Interviewer: What surface does this nanobody cover on its target, an archaeal HypC/HybG/HupF family hydrogenase formation chaperone?

Target: MCLAYPGKVVELKNKGAVALVDYGNQQREASNVLMHAKPGQWVLVQQKVIVQTLSKKEALESLDAWSEAAKEETKES

Starting nanobody: QVQLVESGGGLVQAGGSLRLSCVVSGSTFNVNLMGWYRQAPGKQRELVAAINSFGGTKYVDSVKGRFTISKDNAKKTVYLQMNSLKPEDTADYFCNLVDPLDGGYSVWGQGTQVTVSS

Co-folded model of the target and the binder:
């Protein structure tokens, strides 16, 4: 099962109930009602809900692990 | 439909330099993990360099200090600058794209050959 790709909270909306999460070259909204993450925090999002916060170290380790996953040997569609 | 087209390969003498390009077409170039892999005849394909959506880079030890991966999001292009080339760098070089937010969608290019003569 693939781990969620980490994102970084850049903005809160709807009195903090919604977070705008940056993934580098794209931002997506996620519900913030479970974790109450703050701008600047790294997060994991599942089914459009922030389900976990990460330290910077954990986020970078996760991004590095995703770079390893890029060695897919066969094309997927 | 996403397509990757590599270019910039060729024949070069040891100590020389090449710059590979990988142009992405058929997508909005969303959140992407991009990488360069290489495969010599009879060998397994190996990661050479990767760049994540935040610009973080990773290199195989044998190319550190000699190769640099970079990207230009406006041109939807990923580059591999290869300096101080060695005959052992001879391989077919492939660009790879993964979109981690849309089910880990993965695409490979057709490759560009790099041949380093001694």
């Amino acid at each position: 099962m693939c781990l969620a790709y980490p994102g970084k909270v850049v903005e809160l909306k709807n009195k903090g109930a919604v977070a705008l999460v940056d993934y580098g070259n794209q931002q997506r909204e996620a519900s913030n009602v479970l974790m109450h993450a703050k701008p600047g925090q790294w997060v994991l999002v599942q089914q459009k809900v922030i389900v976990q916060t990460l330290s910077k170290k954990e986020a970078l380790e996760s991004l590095d692990a995703w770079s390893e996953a890029a060695k897919e040997e066969t094309k997927e569609s | 439909q996403v397509q990757l087209v590599e270019s910039g390969g060729g024949l070069v003498q040891a100590g020389g330099s090449l710059r590979l390009s990988c142009v992405v077409s058929g997508s909005t170039f969303n959140v992407n993990l991009m990488g360069w892999y290489r495969q010599a005849p009879g060998k397994q394909r190996e990661l050479v360099a990767a760049i994540n959506s935040f610009g973080g880079t990773k290199y195989v030890d044998s190319v550190k200090g000699r190769f640099t991966i970079s990207k230009d999001n406006a041109k939807k292009t990923v580059y591999l600058q290869m300096n101080s080339l060695k005959p052992e760098d001879t391989a077919d070089y492939f660009c790879n794209l993964v979109d981690p937010l849309d089910g880990g969608y993965s695409v490979w290019g057709q490759g560009t050959q790099v041949t380093v003569s001694s």

Designer: It covers target Tyr5, the stretch from Asp22 to Arg28, Trp42, and a largely helical segment around Trp66. Numbering is sequential along each chain, with no antibody scheme. All structures and outcomes here are computed, and none is measured.

Interviewer: Each step edits the reference, the best nanobody so far. Is Phe29→Thr + Lys58→Asn likely to hurt the interaction?

Designer: Yes, it likely hurts badly. Phe29 in CDR1 makes a backbone hydrogen bond to target Asn25, and Lys58 in CDR2 forms a salt bridge with target Glu68, which neutral asparagine cannot. The variant has no reliable pose, and neither edit can be singled out.

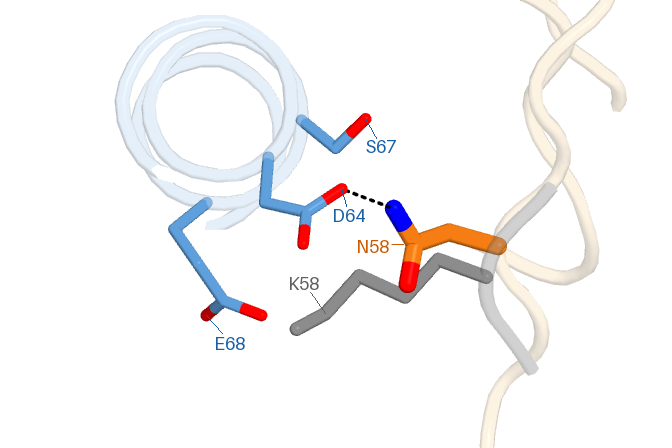
Lys58→Asn, old side chain gray and new orange, with target Asp64, Ser67 and Glu68 in blue. These views use one predicted model apiece and draw its polar contacts as dashes; the description keeps to bonds found in a majority of the models.

Interviewer: If built, would Phe54→Leu + Tyr105→Phe beat the reference?

Designer: Probably not; it is predicted to fall far short. Phe54 in CDR2 nestles against target Asp22, Tyr23, Gly24, Trp42 and Leu63, while Tyr105 in CDR3 has no lasting contact. Losing the ring at 54 is the likelier cause, though the variant's placement is uncertain.

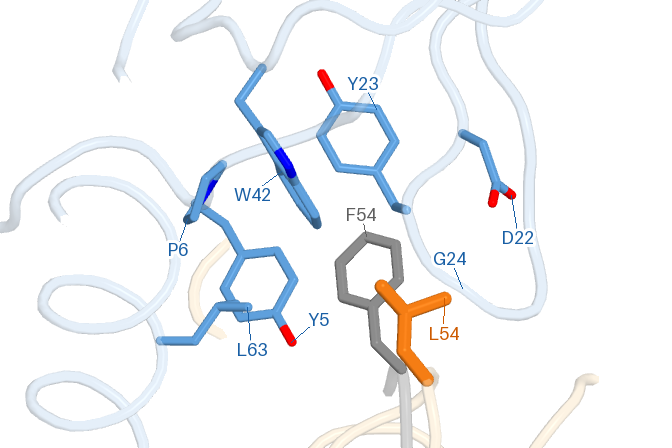
Phe54→Leu, laid onto the earlier pose, with target Tyr23, Trp42 and Leu63.

Interviewer: In the model, does Val31→Tyr + Ser53→Ile tighten or loosen the complex?

Designer: It loosens the modelled complex greatly, leaving no dependable pose. Val31 in CDR1 rests on target Tyr5, Tyr23 and Gln26. Ser53 in CDR2 hydrogen-bonds to target Tyr5 and the Tyr23 backbone. Isoleucine lacks serine's hydroxyl, and either larger residue may crowd the site.

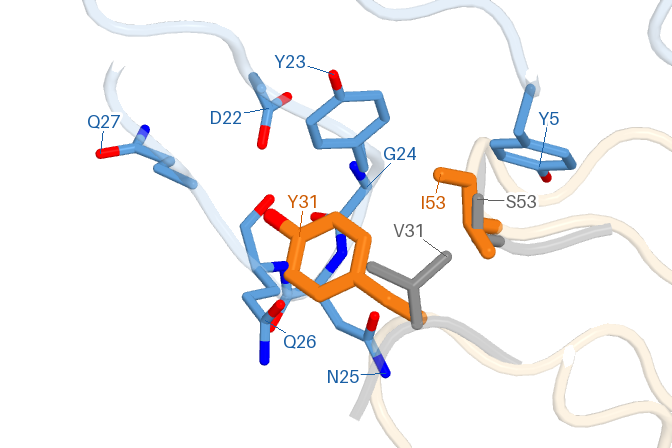
Val31→Tyr + Ser53→Ile, laid onto the earlier pose, with target Tyr5, Tyr23 and Gln26.

Interviewer: Is Leu33→Val + Asn52→Phe predicted to bind more strongly?

Designer: No, much more weakly, with no clear predicted pose. Leu33 in CDR1 lies against target Tyr5 and Trp66, and Asn52 in CDR2 grazes target Tyr5, Leu63 and Ser67. Shortening one could cost packing, and enlarging the other could cause a clash.

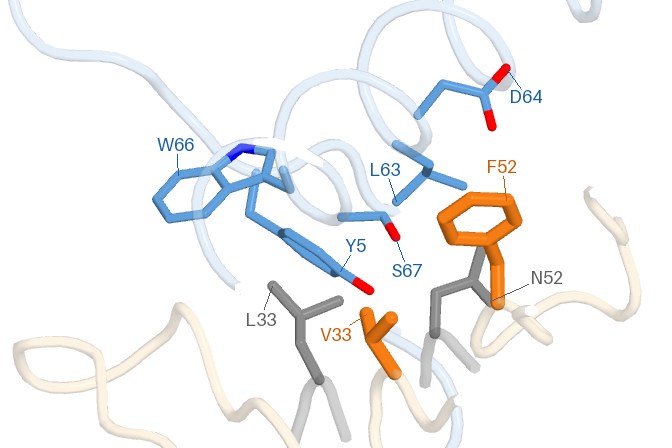
Leu33→Val + Asn52→Phe with target Tyr5, Leu63, Trp66 and Ser67.

Interviewer: Is Phe29→Ile favourable for binding?

Designer: It is predicted to be neutral, so the starting design remains the reference. The backbone hydrogen bond to target Asn25 goes, and isoleucine finds no stable partner, suggesting that neither the bond nor the ring contributes much.

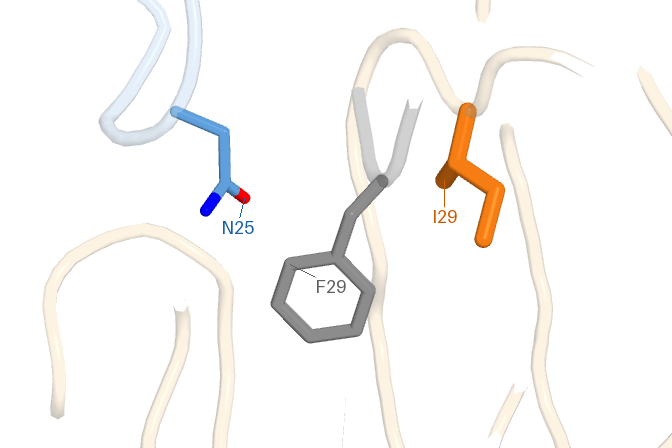
Phe29→Ile with target Asn25.

Interviewer: Is Leu33→Val + Val98→Arg likely to hurt the interaction?

Designer: No, it is expected to help, and both edits carry forward. In CDR3, Val98 only brushes target Ala70, whereas the longer arginine reaches target Trp66, Ala69 and Ala70 and hydrogen-bonds to the Ala69 backbone. Val33 keeps target Tyr5 but loses Trp66, and Val31 loses target Gln26. Arginine's reach plausibly outweighs those losses, though it is not isolated. With valine tolerated here, Phe52 becomes the suspect in the earlier pair.

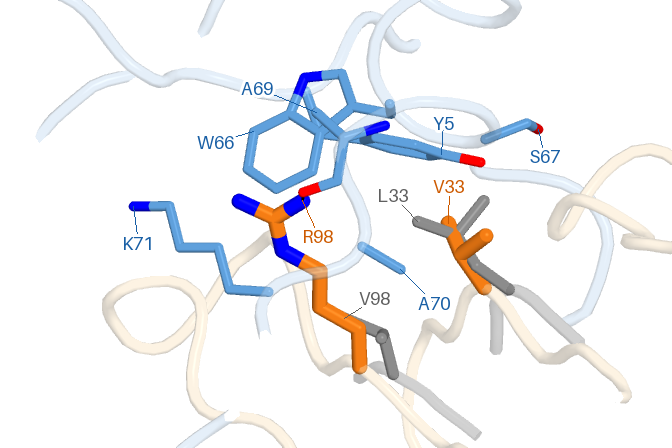
Leu33→Val + Val98→Arg with target Tyr5, Trp66, Ala69 and Ala70.

Interviewer: Would an Asn32→Val + Pro100→Val variant beat this reference?

Designer: Most likely, yes, by prediction, and it becomes the reference. Position 32 in CDR1 gives up faint contacts with target Tyr5 and Asn25. Val100 in CDR3 sits against target Tyr5 and Trp66 just as proline does. The contacts don't explain the gain.

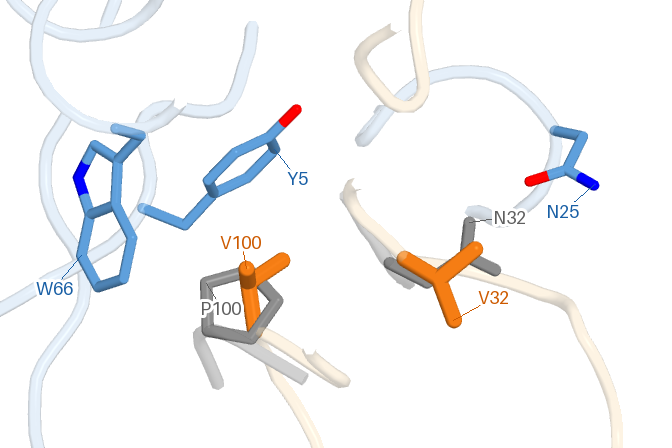
Asn32→Val + Pro100→Val with target Tyr5, Asn25 and Trp66.

Interviewer: Does Asn30→Thr + Leu101→Val tighten or loosen the modelled complex?

Designer: It loosens it in the model. Position 30 in CDR1 keeps its backbone bond to target Asn25. In CDR3, the shorter Val101 retains target Arg28 but loses Tyr23, and binder Asp102 loses its salt bridge to that arginine. Either loss could matter.

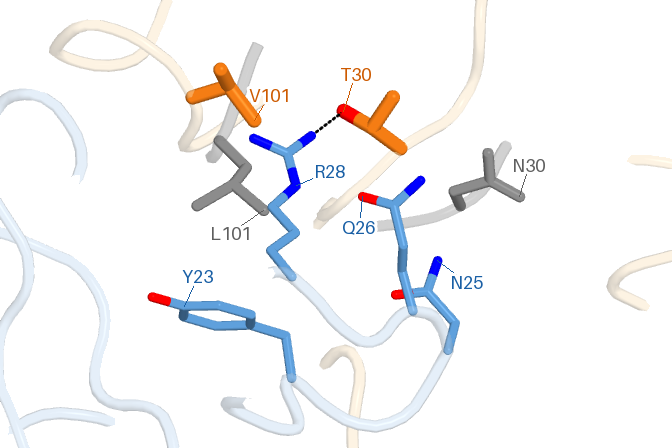
Asn30→Thr + Leu101→Val with target Tyr23, Asn25 and Arg28.

Interviewer: Is Val31→Ile + Val100→Pro predicted to bind more strongly?

Designer: No, predicted binding is far weaker. Ile31 adds target Arg28 to Tyr5 and Tyr23, and proline keeps valine's partners. Phe29 regains target Asn25 and Val33 target Trp66, but Leu101 loses target Tyr23 and binder Asp102 loses its salt bridge. Isoleucine may crowd CDR3, although restoring proline could also cost something.

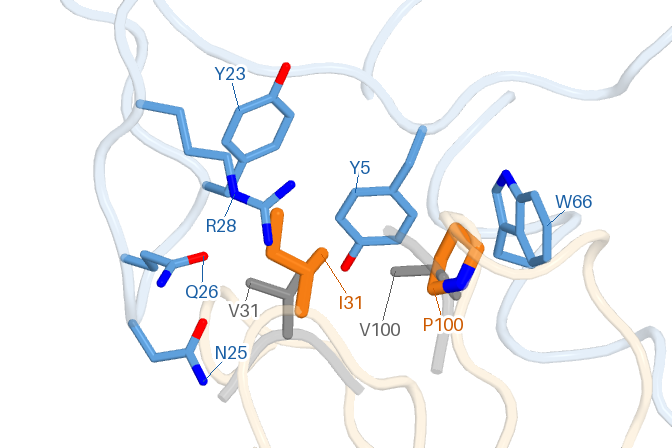
Val31→Ile + Val100→Pro with target Tyr5, Tyr23, Arg28 and Trp66.

Interviewer: Is Val31→Asn a favourable edit?

Designer: Neither favourable nor harmful in the prediction, so valine stays. Asparagine trades packing against target Tyr5 and Tyr23 for a hydrogen bond to target Gln26, apparently an even exchange.

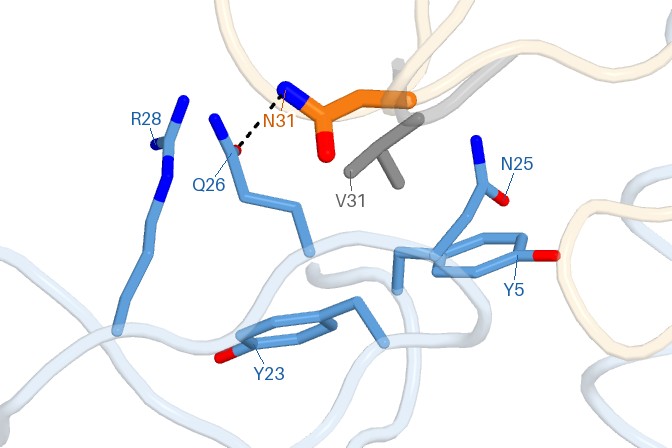
Val31→Asn with target Tyr5, Tyr23 and Gln26.

Interviewer: Is Phe29→Thr + Val33→Tyr likely to hurt?

Designer: Yes, the predicted harm is large. Position 29, previously free, gains a backbone bond to target Gln26, but position 33 leaves target Tyr5 for Ser67 and the whole binder shifts. Tyrosine may be too bulky where leucine and valine fit.

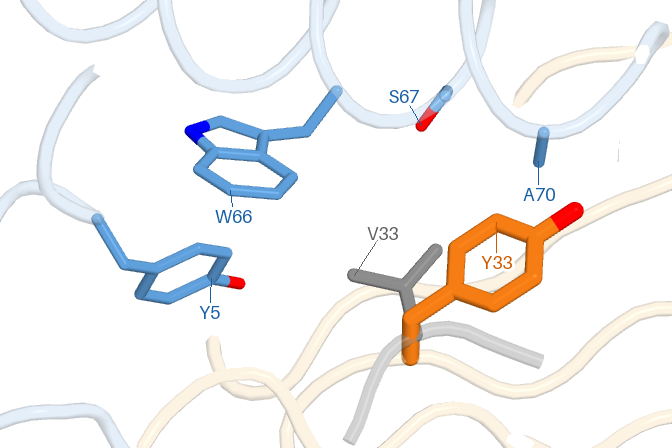
Val33→Tyr with target Tyr5, Trp66 and Ser67.

Interviewer: If built, would Val31→Asp + Ser106→Tyr outdo the reference?

Designer: Probably not; it is expected to fall short. Asp31 swaps target Tyr5 and Tyr23 for hydrogen bonds to Asn25. Position 106 in CDR3, previously unengaged, touches and hydrogen-bonds to target Glu73. Val32 picks up target Tyr5 and Leu101 target Gln26, but binder Val33 and Val100 both lose that tyrosine. The new contacts seem not to repay the lost nonpolar packing.

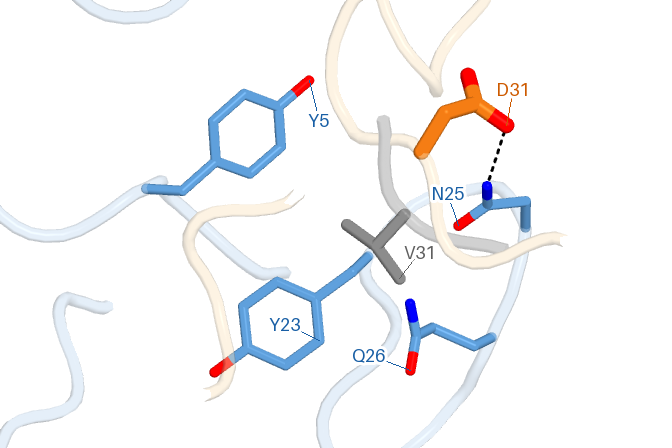
Val31→Asp with target Tyr5, Tyr23 and Asn25.

Interviewer: In the model, does Asn30→Gly tighten or loosen the complex?

Designer: It tightens the modelled complex and joins the reference. The backbone bond to target Asn25 gives way to glancing contacts with Asn25, Gln26 and Arg28. Elsewhere, Val33 gains target Ser67, and framework Tyr37 meets target Ala69 and bonds to its backbone. Lys58 loses packing against target Glu68, as does Arg98 against target Trp66. Glycine's flexibility may let the binder settle better.

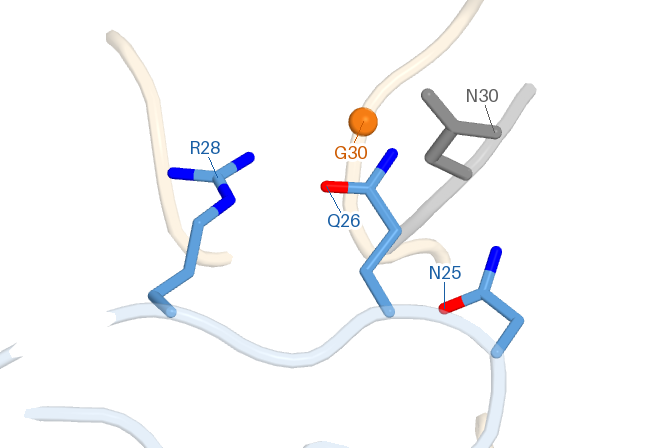
Asn30→Gly with target Asn25, Gln26 and Arg28.

Interviewer: Is Phe29→Pro predicted to bind more strongly?

Designer: No, predicted binding is comparable, and phenylalanine stays. A faint contact with target Asn25 becomes one with Gln26, which fits a position on the rim of the interface.

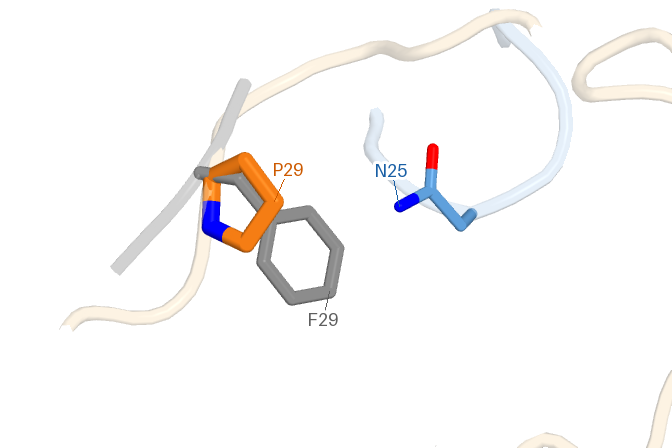
Phe29→Pro with target Asn25.

Interviewer: Is Lys58→Asn favourable on its own?

Designer: No, it is computed to be unfavourable. In this reference, lysine forms salt bridges with target Asp64 and Glu68, bonds to the Asp64 backbone and lies against Asp64 and Ser67. Short, uncharged asparagine scarcely reaches them. Binder Tyr37 and Arg98 also lose target Ala69, while Tyr37 gains target Ala70 and framework Leu47 target Lys71. This acidic patch seems to want a long, positive side chain.

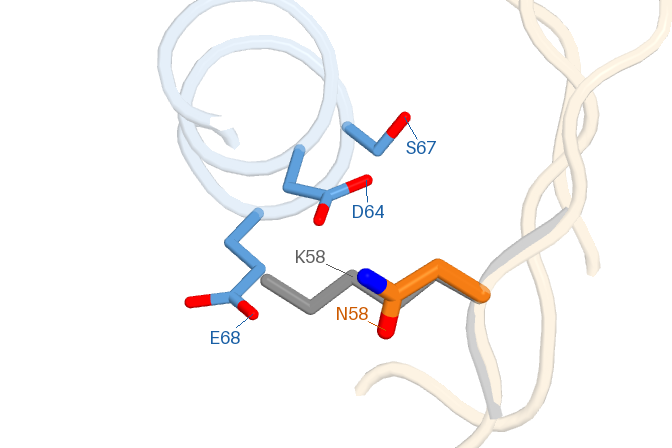
Lys58→Asn with target Asp64, Ser67 and Glu68.

Interviewer: Is Arg98→Glu likely to hurt the interaction?

Designer: Yes, it is expected to. Arginine here hydrogen-bonds to the backbone of target Trp66 and Ser67 and touches Ala69. Glutamate cannot donate such bonds and only leans on target Trp66. Tyr37 loses target Ala69, and Lys58 loses its bond to the target Asp64 backbone while gaining packing against Glu68. These backbone carbonyls probably prefer a donor.

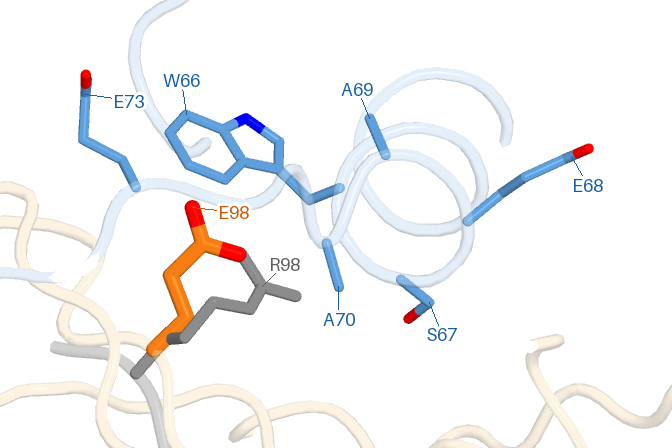
Arg98→Glu with target Trp66, Ser67 and Ala69.

Interviewer: Would Ser53→Lys + Ser106→Asn beat the reference?

Designer: Probably not; the prediction puts it far behind, without a trustworthy pose. Ser53 holds its bonds to target Tyr5 and Tyr23 in the reference, where Ser106 now bonds to target Glu73. Lysine may not fit at 53, echoing isoleucine, though both come paired with another edit.

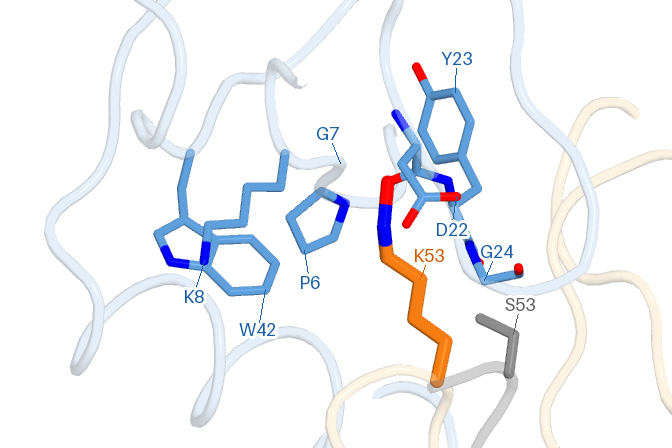
Ser53→Lys with target Asp22, Tyr23 and Trp42.

Interviewer: Does Leu101→Val alone tighten or loosen the complex?

Designer: Neither; modelled binding is about the same, so leucine stays. Valine keeps target Tyr23 and Arg28 and adds Tyr5. That points toward Thr30 in the earlier pair, although the reference has changed since.

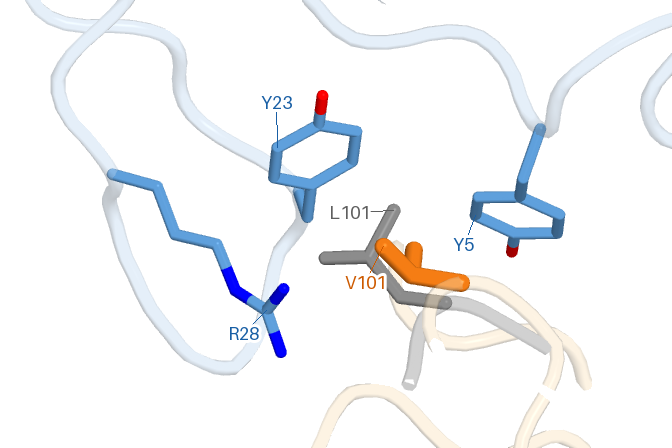
Leu101→Val with target Tyr5, Tyr23 and Arg28.

Interviewer: Is Gly30→Tyr + Phe54→Lys predicted to bind more strongly?

Designer: No, far more weakly, and its predicted placement is unreliable. Tyrosine adds bulk where glycine skims target Asn25, Gln26 and Arg28. Lysine puts a charge where the ring meets target Tyr23, Trp42 and Leu63. Either could be responsible.

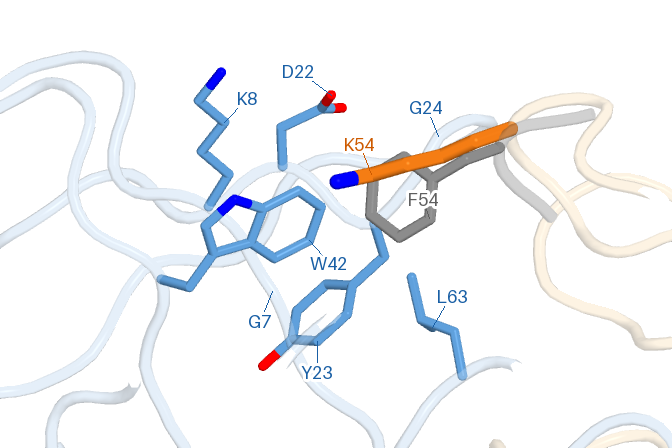
Phe54→Lys, laid onto the earlier pose, with target Tyr23, Trp42 and Leu63.

Interviewer: Which design is best overall?

Designer: The one carrying Asn30→Gly + Asn32→Val + Leu33→Val + Val98→Arg + Pro100→Val. It is predicted to bind far better than the start, with a confidently modelled interface.

Its sequence: QVQLVESGGGLVQAGGSLRLSCVVSGSTFGVVVMGWYRQAPGKQRELVAAINSFGGTKYVDSVKGRFTISKDNAKKTVYLQMNSLKPEDTADYFCNLRDVLDGGYSVWGQGTQVTVSS

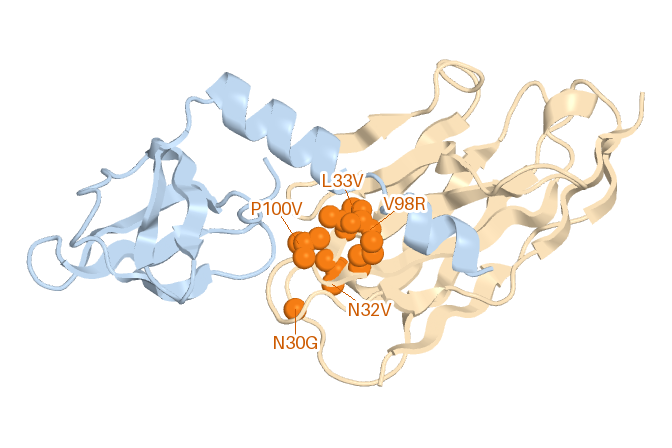
The final complex, target pale blue and binder pale orange, with side chains that differ from the start as orange spheres.

Interviewer: What does this target want from a binder?

Designer: The predictions favour compact nonpolar side chains at binder positions 31, 33, 100 and 101, around target Tyr5, Tyr23 and Trp66, though asparagine is tolerated at 31. They favour keeping the binder's small, hydrogen-bonding Ser53 and aromatic Phe54, the latter against target Trp42 and Leu63. Charged binder residues complete the interface: Lys58 for target Asp64 and Glu68, Arg98 for the target backbone at Trp66 and Ser67, and Asp102 for target Arg28. Glycine is preferred at binder position 30, while 29 accepts isoleucine or proline.

They disfavour removing the binder's positive charge at 58 or reversing it at 98. On the less certain evidence of paired edits, they also disfavour added bulk at 31, 33, 52 or 53, and losing the ring at 54.